The target was the energy transducer TonB from Acidocella.

Target sequence: MNNMSYGTPAPPVPQAHRAMNLSLPMSDAQAVNAPELTIKGNIGADWNAALSKWVNDHKYYPEAAAAQGQQGSVQVEFTVDRQGNVTGLHMLSSSGSPFLDQAWMGMFADNQLPPFPPGTKDSHITVDATMHYEIVP

Starting binder sequence: MRKLSREEFLELFEKRFETFAKRMAENFEFEMKQKAKDIKSKEELEEKFKELFLKHLEAFLEEFERALEKAKKED

Co-folded model of the target and the binder:
């Protein structure tokens, strides 16, 4: 997907998880949807791809949330500089689970993102990032 | 692996605690403000505050313990 948002902006699947993991351990519950990233600024598609890969490499399902069957979507907004430093991180929408919310926020707050490609003119890029935490049966 | 020395724990705590606590407080405030919109009584509001704060504290502890385990692996 080459627009500013990765993944299909599909509506949340209203999956009742009552039958979830009928015979599978909760450790198989993973965030299976690609995060949705909306990049606001003039930056090359190579960075979009690098950011998506970085997010997929770092995402995780918090153990306490998985053990309690907690699901939901978290949306945050933040600014990134040329070196990948994150500032202005704040929540736009809560999942209703502090575990999910903190995991998503912490991933950006506690790490350095990929640096900008050479030749990027904007010194800062704003990103809206949404993670859909779902437990797959 | 999950055993840090007392000094290593205190050093990591001093470096990371404020950042994690600030994030917990911001997330708690965001959710509490949303929940408060539908709460009319003082007693119910106080109960929700306690319930929600404890959930956020538990999430903070899980995230902090995860950060401690990552720091230990850098040995």
């Amino acid at each position: 997907m080459n627009n500013m948002s990765y993944g299909t902006p599909a509506p949340p699947v209203p999956q009742a998880h009552r039958a979830m993991n009928l015979s599978l351990p909760m450790s198989d519950a993973q965030a299976v949807n690609a995060p949705e990233l909306t990049i606001k600024g003039n930056i090359g598609a190579d960075w979009n791809a690098a950011l998506s890969k970085w997010v997929n490499d770092h995402k995780y399902y918090p153990e306490a949330a998985a053990a309690q069957g907690q699901q939901g979507s978290v949306q945050v907004e933040f600014t990134v500089d040329r070196q990948g430093n994150v500032t202005g991180l704040h929540m736009l929408s809560s999942s209703g689970s502090p575990f999910l919310d903190q995991a998503w926020m912490g991933m950006f707050a506690d790490n350095q993102l990929p640096p900008f490609p050479p030749g990027t003119k904007d010194s800062h890029i704003t990103v809206d990032a949404t993670m859909h935490y779902e437990i797959v049966p | 692996m999950r055993k840090l020395s007392r000094e290593e724990f205190l050093e990591l705590f001093e470096k990371r605690f404020e950042t994690f606590a600030k994030r917990m407080a911001e997330n708690f405030e965001f959710e509490m403000k949303q929940k408060a919109k539908d709460i009319k009584s003082k007693e119910e509001l106080e109960e929700k505050f306690k319930e929600l704060f404890l959930k956020h504290l538990e999430a903070f502890l899980e995230e902090f313990e995860r950060a401690l385990e990552k720091a230990k692996k850098e040995d």

All structures and binding outcomes described here were computed from models of the target with the binder, and none was measured.

## Mutant 1: E51N

E51N removed a negative charge from the binder's second helix, where Glu51 had no steady contact with the target. The sequence containing E51N was predicted to bind more loosely than the starting design, which remained the incumbent. The mutant had no reliable placement on the target, a result that the contacts did not explain.

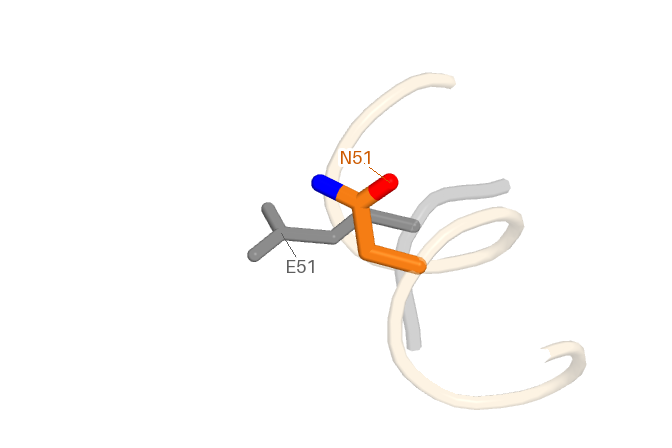
E51N laid onto the earlier design's pose, with the old side chain gray and the new one orange; target residues, blue in the close-ups, are too distant to appear here. Dashes in these pictures mark polar contacts in a single prediction; the text counts only contacts that most of the models share.

## Mutant 2: F30M

Phe30, on the binder's first helix, lay against the target's Met91, Leu92, Ser93 and Ser94, a strand and the start of a loop. F30M was expected to weaken binding and was dropped. No dependable complex emerged, perhaps because flexible methionine covered this stretch less well than a broad, rigid ring.

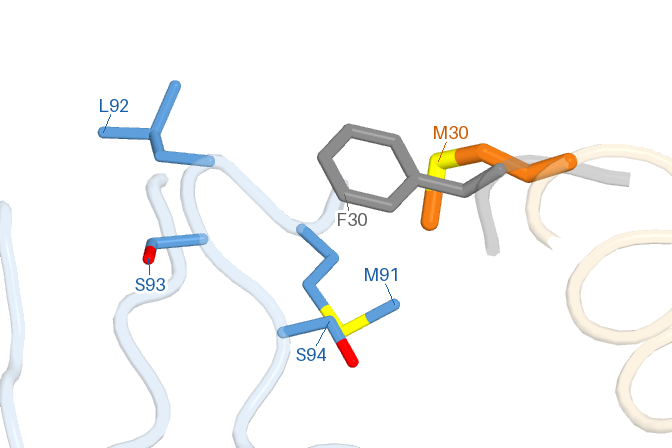
F30M beside target residues Met91, Leu92, Ser93 and Ser94.

## Mutant 3: L54K and H56F

Both changes fell on the second helix. Leu54 had no lasting target contact, while His56 touched the target's Pro98 and formed a backbone hydrogen bond with its Gln102. Modelled in complex with the target, the mutant was seemingly a stronger binder and became the incumbent.

Lys54 stayed clear of the target, and Phe56 packed against Pro98 and Gln102. The binder's Thr19 gained a hydrogen bond to target Asp110, and its Phe20 and Arg23 engaged Gln102, although Glu62 lost target Phe99 and Glu63 lost target Tyr60. A nonpolar ring may have seated the binder better on the target helix, but neither change was tested alone.

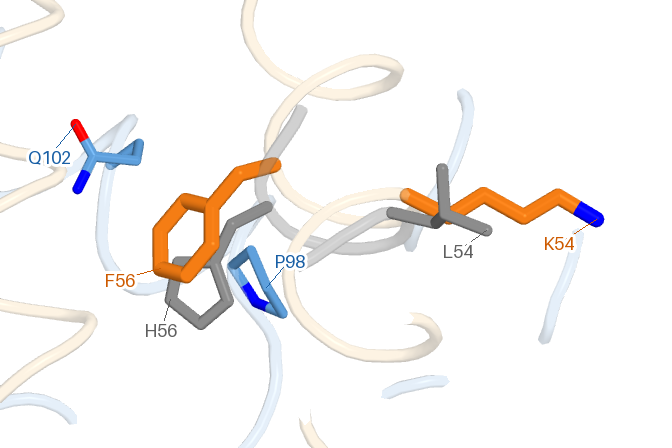
H56F and L54K with target residues Pro98 and Gln102.

## Mutant 4: F56M and A59F

The binder's Phe56 rested on the target's Pro98 and Gln102, and Ala59, one turn along, on Pro98 and Phe99. The sequence containing F56M and A59F was predicted to bind far more loosely, and the incumbent stood. Its position on the target was uncertain. Losing the ring at 56, crowding the snug site at 59, or both could have been responsible.

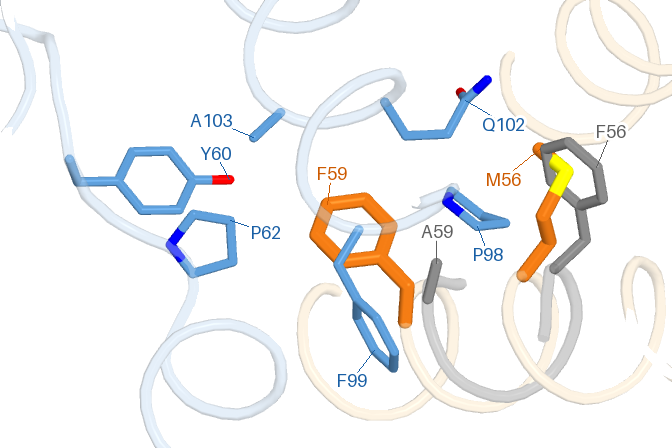
A59F and F56M laid onto the earlier pose, near target residues including Pro98, Phe99 and Gln102.

## Mutant 5: E26D and L52I

E26D shortened a first-helix side chain that touched the target's His90, while L52I altered a second-helix residue then without steady target contact. The pair was expected to weaken binding greatly and was discarded. The model found no convincing arrangement. Aspartate may have fallen short of the target strand, and both replacements favor helices less than the originals.

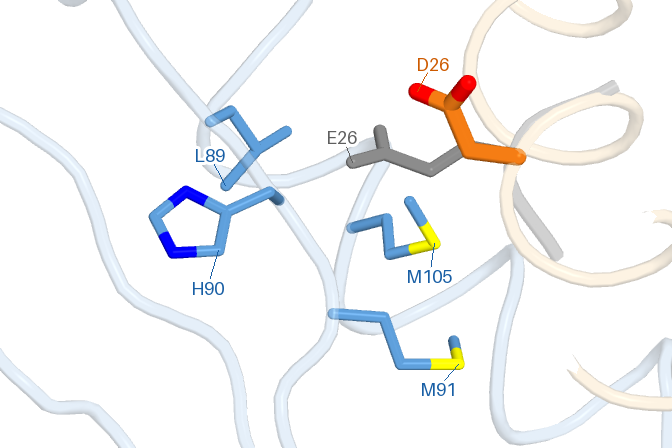
E26D laid onto the earlier pose, near target residues Leu89, His90, Met91 and Met105.

## Mutant 6: E31D

Glu31, on the first helix, hydrogen-bonded to the target's Ser94 and sat near the like charge of its Asp101. In the model, the E31D mutant appeared a weaker binder and was not kept. Asp31 held no steady contact, and the binder's Ala59 lost target Pro98. The shorter side chain probably could not reach the Ser94 loop.

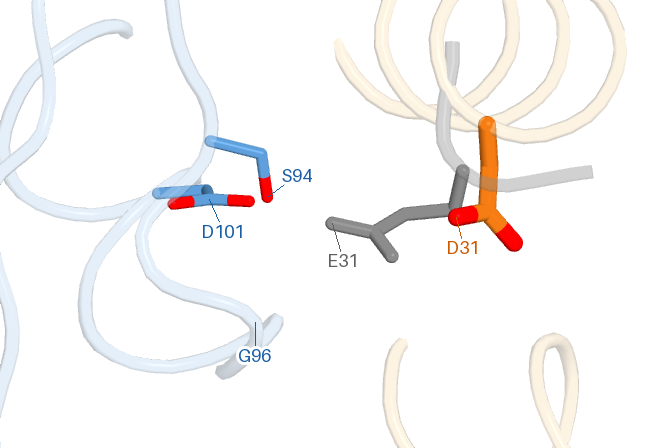
E31D with target residues Ser94, Gly96 and Asp101.

## Mutant 7: L52A and E63G

These changes trimmed the second helix at Leu52, which lacked a persistent target contact, and Glu63, which lay near the target's similarly charged Asp110. The sequence containing them was predicted to bind much more loosely and was set aside. It had no well-defined binding position. Glycine's poor helix propensity or lost leucine packing may have outweighed any relief of repulsion.

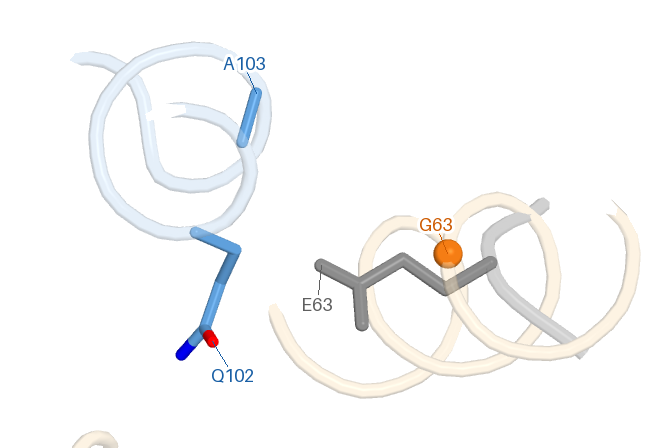
E63G with target residues Gln102 and Ala103.

## Mutant 8: K55Q

The binder's Lys55 touched Pro98, at the start of the target helix. K55Q was expected to improve binding and was carried forward. Gln55 reached both Pro98 and Phe99, and the binder's Glu63 regained target Gln102, while its Ala59 left Pro98. A neutral side chain plausibly suited this nonpolar patch better than a charged one.

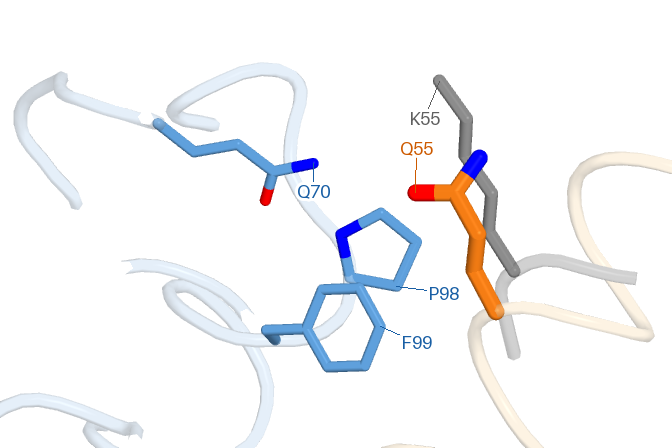
K55Q with target residues Gln70, Pro98 and Phe99.

## Mutant 9: R23H and F30V

The binder's Arg23 hydrogen-bonded to the target's Gln102, lay across Met105, Gly106 and Ala109, and formed a salt bridge with Asp110. Phe30 covered the target from Met91 to Ser94. Modelled with R23H and F30V, the mutant seemed a far weaker binder, so the incumbent was retained.

His23 touched target Asp101, Gln102 and Met105 but formed no salt bridge, and Val30 lost steady contact. The binder's Thr19 and Asn27 also gave up hydrogen bonds. Gains at its Ala59 and Glu63 apparently could not offset the shortening of these first-helix side chains.

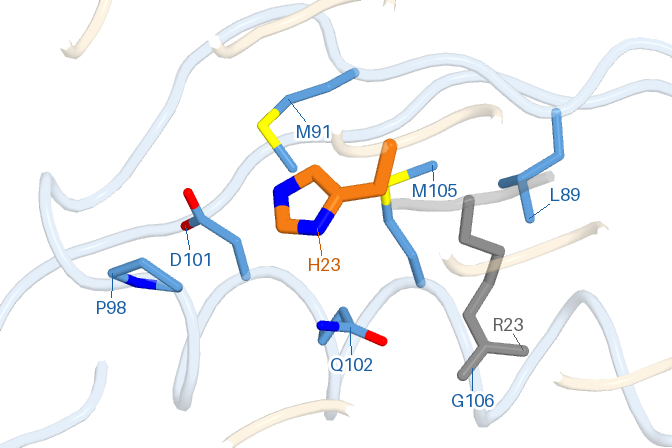
R23H among target residues including Asp101, Gln102, Met105 and Gly106.

## Mutant 10: N27L and E62H

The binder's Asn27 packed against target Met91, Asp101 and Met105 and hydrogen-bonded to Asp101 and Gln102. Its Glu62 touched target Pro62 and bonded to the backbone of target Glu63 and Ala64, despite the nearby like charge. The sequence containing N27L and E62H was predicted to bind far more loosely and was abandoned. No trustworthy complex formed. Leucine could not supply the amide's hydrogen bonds, and histidine may have suited the backbone site poorly.

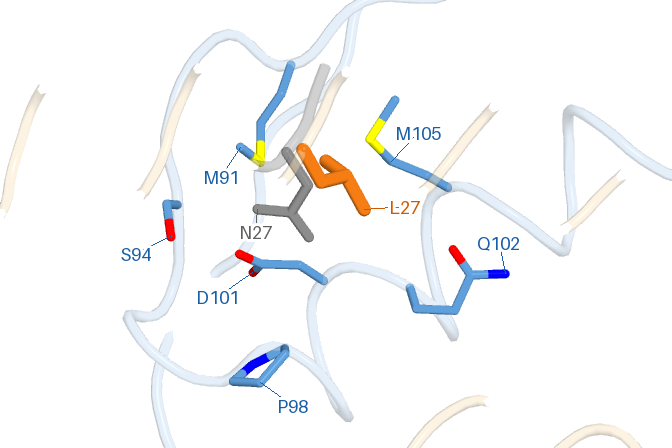
N27L among target residues including Met91, Asp101, Gln102 and Met105.

## Mutant 11: E62R and E63D

The binder's Glu62 bonded to the target backbone at Glu63 and Ala64, while its own Glu63 touched target Gln102 near Asp110. E62R with E63D was expected to weaken binding sharply and was not adopted. The binder's placement was unresolved. Arginine offered charge complementarity to the target's Glu63, but its side chain could not accept backbone hydrogen bonds; the shorter aspartate may also have contributed.

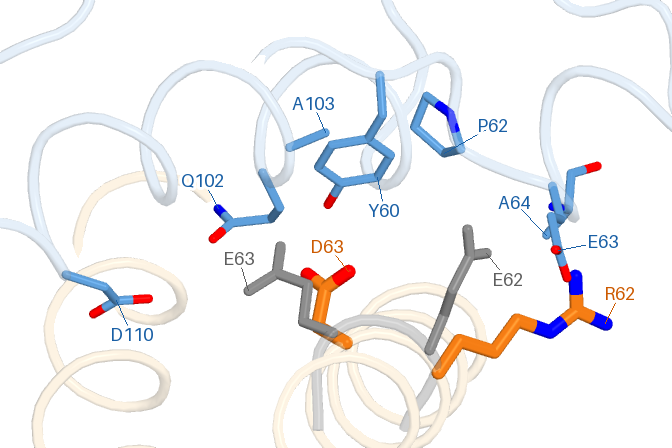
E62R and E63D laid onto the earlier pose, near target residues including Pro62, Glu63, Ala64 and Gln102.

## Mutant 12: R23N and A59F

The binder's Arg23 spanned the target helix from Gln102 to Asp110, and Ala59 touched target Phe99. The modelled mutant carrying R23N and A59F was seemingly a much weaker binder and was dropped. It lacked a credible pose. Asparagine had neither the reach nor the charge for the salt bridge, and phenylalanine may again have crowded position 59, though the effects could not be separated.

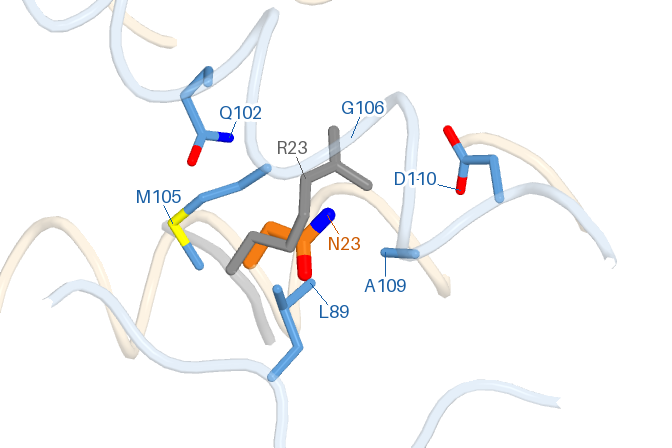
R23N with target residues including Gln102, Met105, Gly106 and Asp110.

## Mutant 13: T19Y

Thr19, on the first helix, hydrogen-bonded to the target's Asp110. The sequence containing T19Y was predicted to bind far more loosely, leaving the incumbent in place. The model could not settle on a complex. Tyrosine retained a hydroxyl, but its ring probably displaced that group and crowded the target helix.

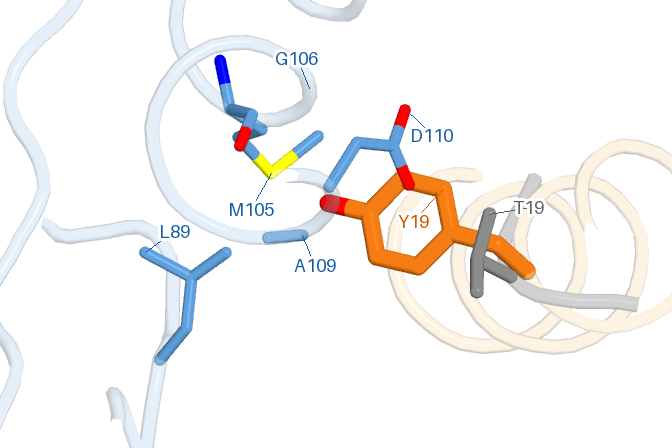
T19Y laid onto the earlier pose, near target residues including Gly106, Ala109 and Asp110.

## Mutant 14: F20L

The neighboring Phe20 packed against the target's Gln102. F20L was expected to weaken binding considerably and was discarded. With no reliable pose to inspect, the cause was uncertain, but leucine may have filled too little of the space beside Gln102 or between the binder's helices.

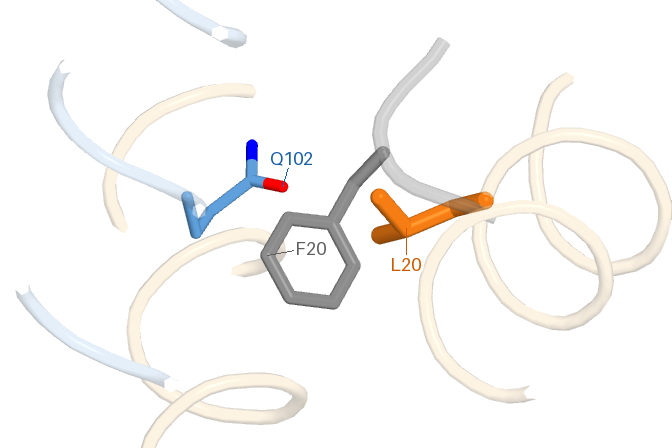
F20L beside target residue Gln102.

## Mutant 15: E26F and E58V

The binder's Glu26 touched target His90 and hydrogen-bonded to the backbone of Met91, while Glu58 lay against target Phe99. In the modelled complex, the mutant with E26F and E58V appeared a far weaker binder and was not retained. Phe26 only grazed target Leu89, Val58 kept Phe99, and the binder's Glu63 lost target Gln102. The missing bond to the strand was a plausible cause, although valine's low helix propensity could also have mattered.

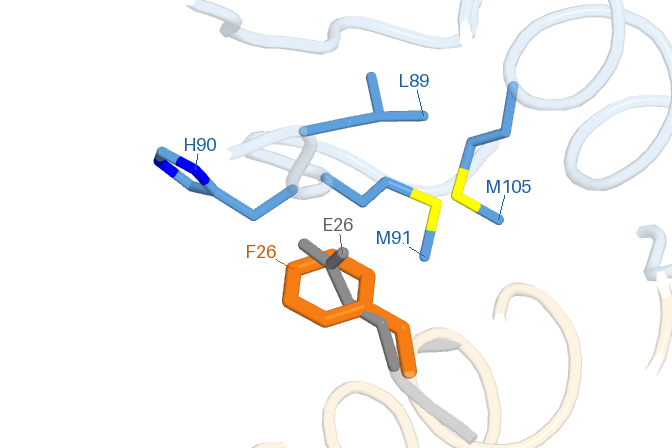
E26F, with the old binder laid onto the new pose, near target residues Leu89, His90, Met91 and Met105.

## Mutant 16: F53M and E58L

On the second helix, Phe53 had no steady target contact, and Glu58 touched the target's Phe99. The sequence containing F53M and E58L was predicted to bind more tightly and became the incumbent. Met53 remained away from the target, and Leu58 packed on Phe99. Leucine is nonpolar and favors helices, so it probably suited this ring, but a contribution from Met53 could not be excluded.

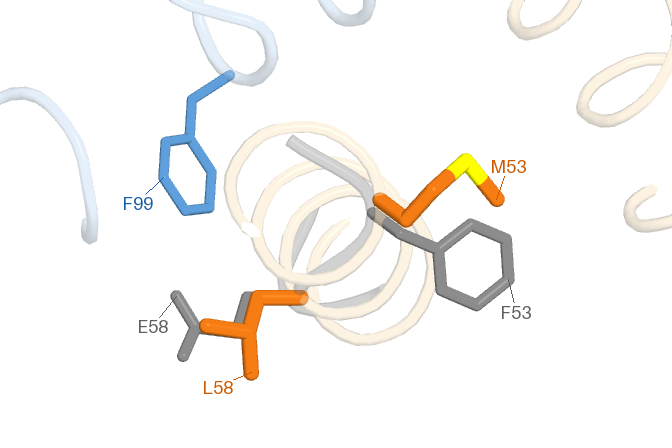
E58L and F53M with target residue Phe99.

## Mutant 17: L58W

L58W enlarged the binder side chain resting on the target's Phe99. It was expected to weaken binding, and leucine was kept. Trp58 still touched Phe99 and gained no other partner. The contacts did not explain the decline, though the bulkier ring may have fitted less comfortably.

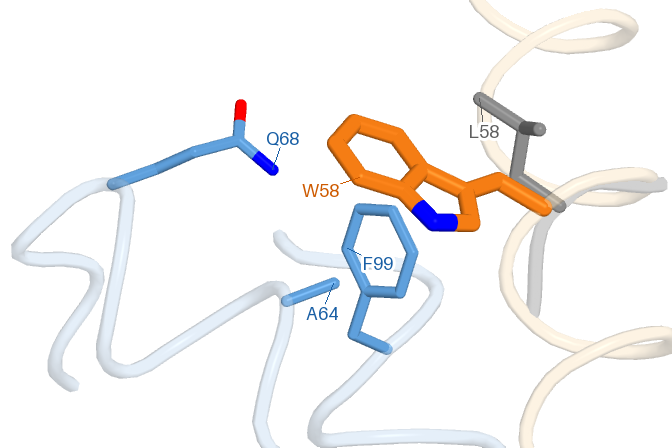
L58W with target residues Ala64, Gln68 and Phe99.

## Mutant 18: T19S

T19S removed a methyl group from the binder residue that hydrogen-bonded to the target's Asp110. Modelled with the target, this mutant was seemingly a stronger binder and replaced the incumbent. Ser19 preserved the bond, and the binder's Arg23 gained one to the backbone of target Gln102. Taken with T19Y, this suggested a confined site suited to a small hydroxyl side chain.

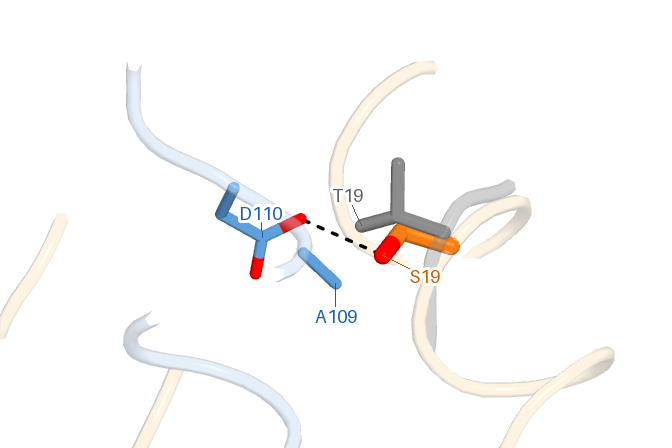
T19S with target residues Ala109 and Asp110.

## Mutant 19: E31H and E51N

The binder's Glu31 hydrogen-bonded to target Ser94 and the backbone of Gly96, close to Asp101, while Glu51 had no steady contact. The sequence containing E31H and E51N was predicted to bind more loosely and was not adopted.

His31 touched target Gly96 and Pro98 and bonded to Asp101, while Asn51 stayed clear. However, the bonds to the loop disappeared, the binder's Glu26 left the target strand, and Arg23 lost a backbone bond with Gln102. These losses may have mattered, but E51N alone had already lowered predicted binding, so histidine's share was unclear.

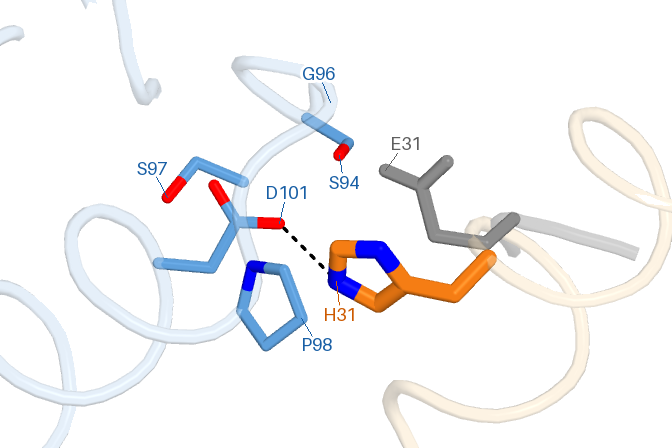
E31H with target residues including Ser94, Gly96, Pro98 and Asp101.

## What the predictions favored

The best design was mutant 18, carrying T19S, F53M, L54K, K55Q, H56F and E58L. It was predicted to bind far better than the starting design, with a confidently modelled interface.

Final binder sequence: MRKLSREEFLELFEKRFESFAKRMAENFEFEMKQKAKDIKSKEELEEKFKELMKQFLLAFLEEFERALEKAKKED

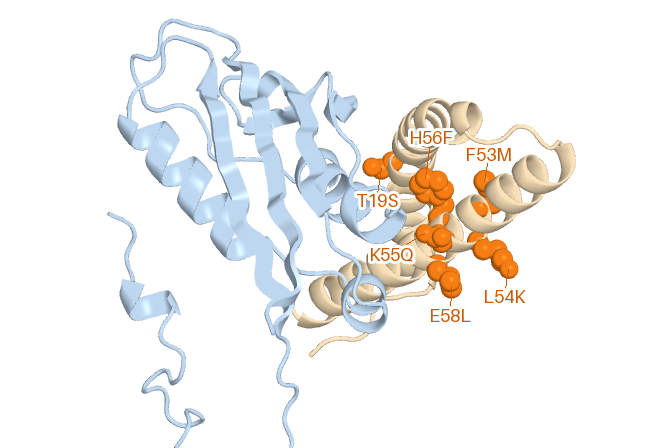
The final complex, with the target pale blue, the binder pale orange and the side chains that differ from the start shown as orange spheres.

On the binder's first helix, the predictions favored a small hydroxyl at 19 and a long, positive side chain at 23, both directed at the target's Asp110, which Arg16 also engaged. They favored phenylalanine at 20 against target Gln102 and at 30 across Met91 to Ser94. Glutamate at 31 reached the target loop, while Glu26 bonded to the strand and Asn27 to Asp101 and Gln102. The evidence for positions 23, 26 and 27 came only from paired changes.

On the second helix, the target's Pro98 and Phe99 were best served by uncharged partners: Gln55, Phe56, Leu58 and a small Ala59, with Glu62 bonding to the target backbone nearby. Of these, only Gln55 was shown to help predicted binding by itself. The models argued against large rings at 19 and 58, and possibly 59, against replacing Phe20 or Phe30 with nonaromatic residues, and against shortening polar side chains that had to reach across the interface. Exchanging a hydrogen-bonding glutamate merely because it lay near a negative target residue was never favored.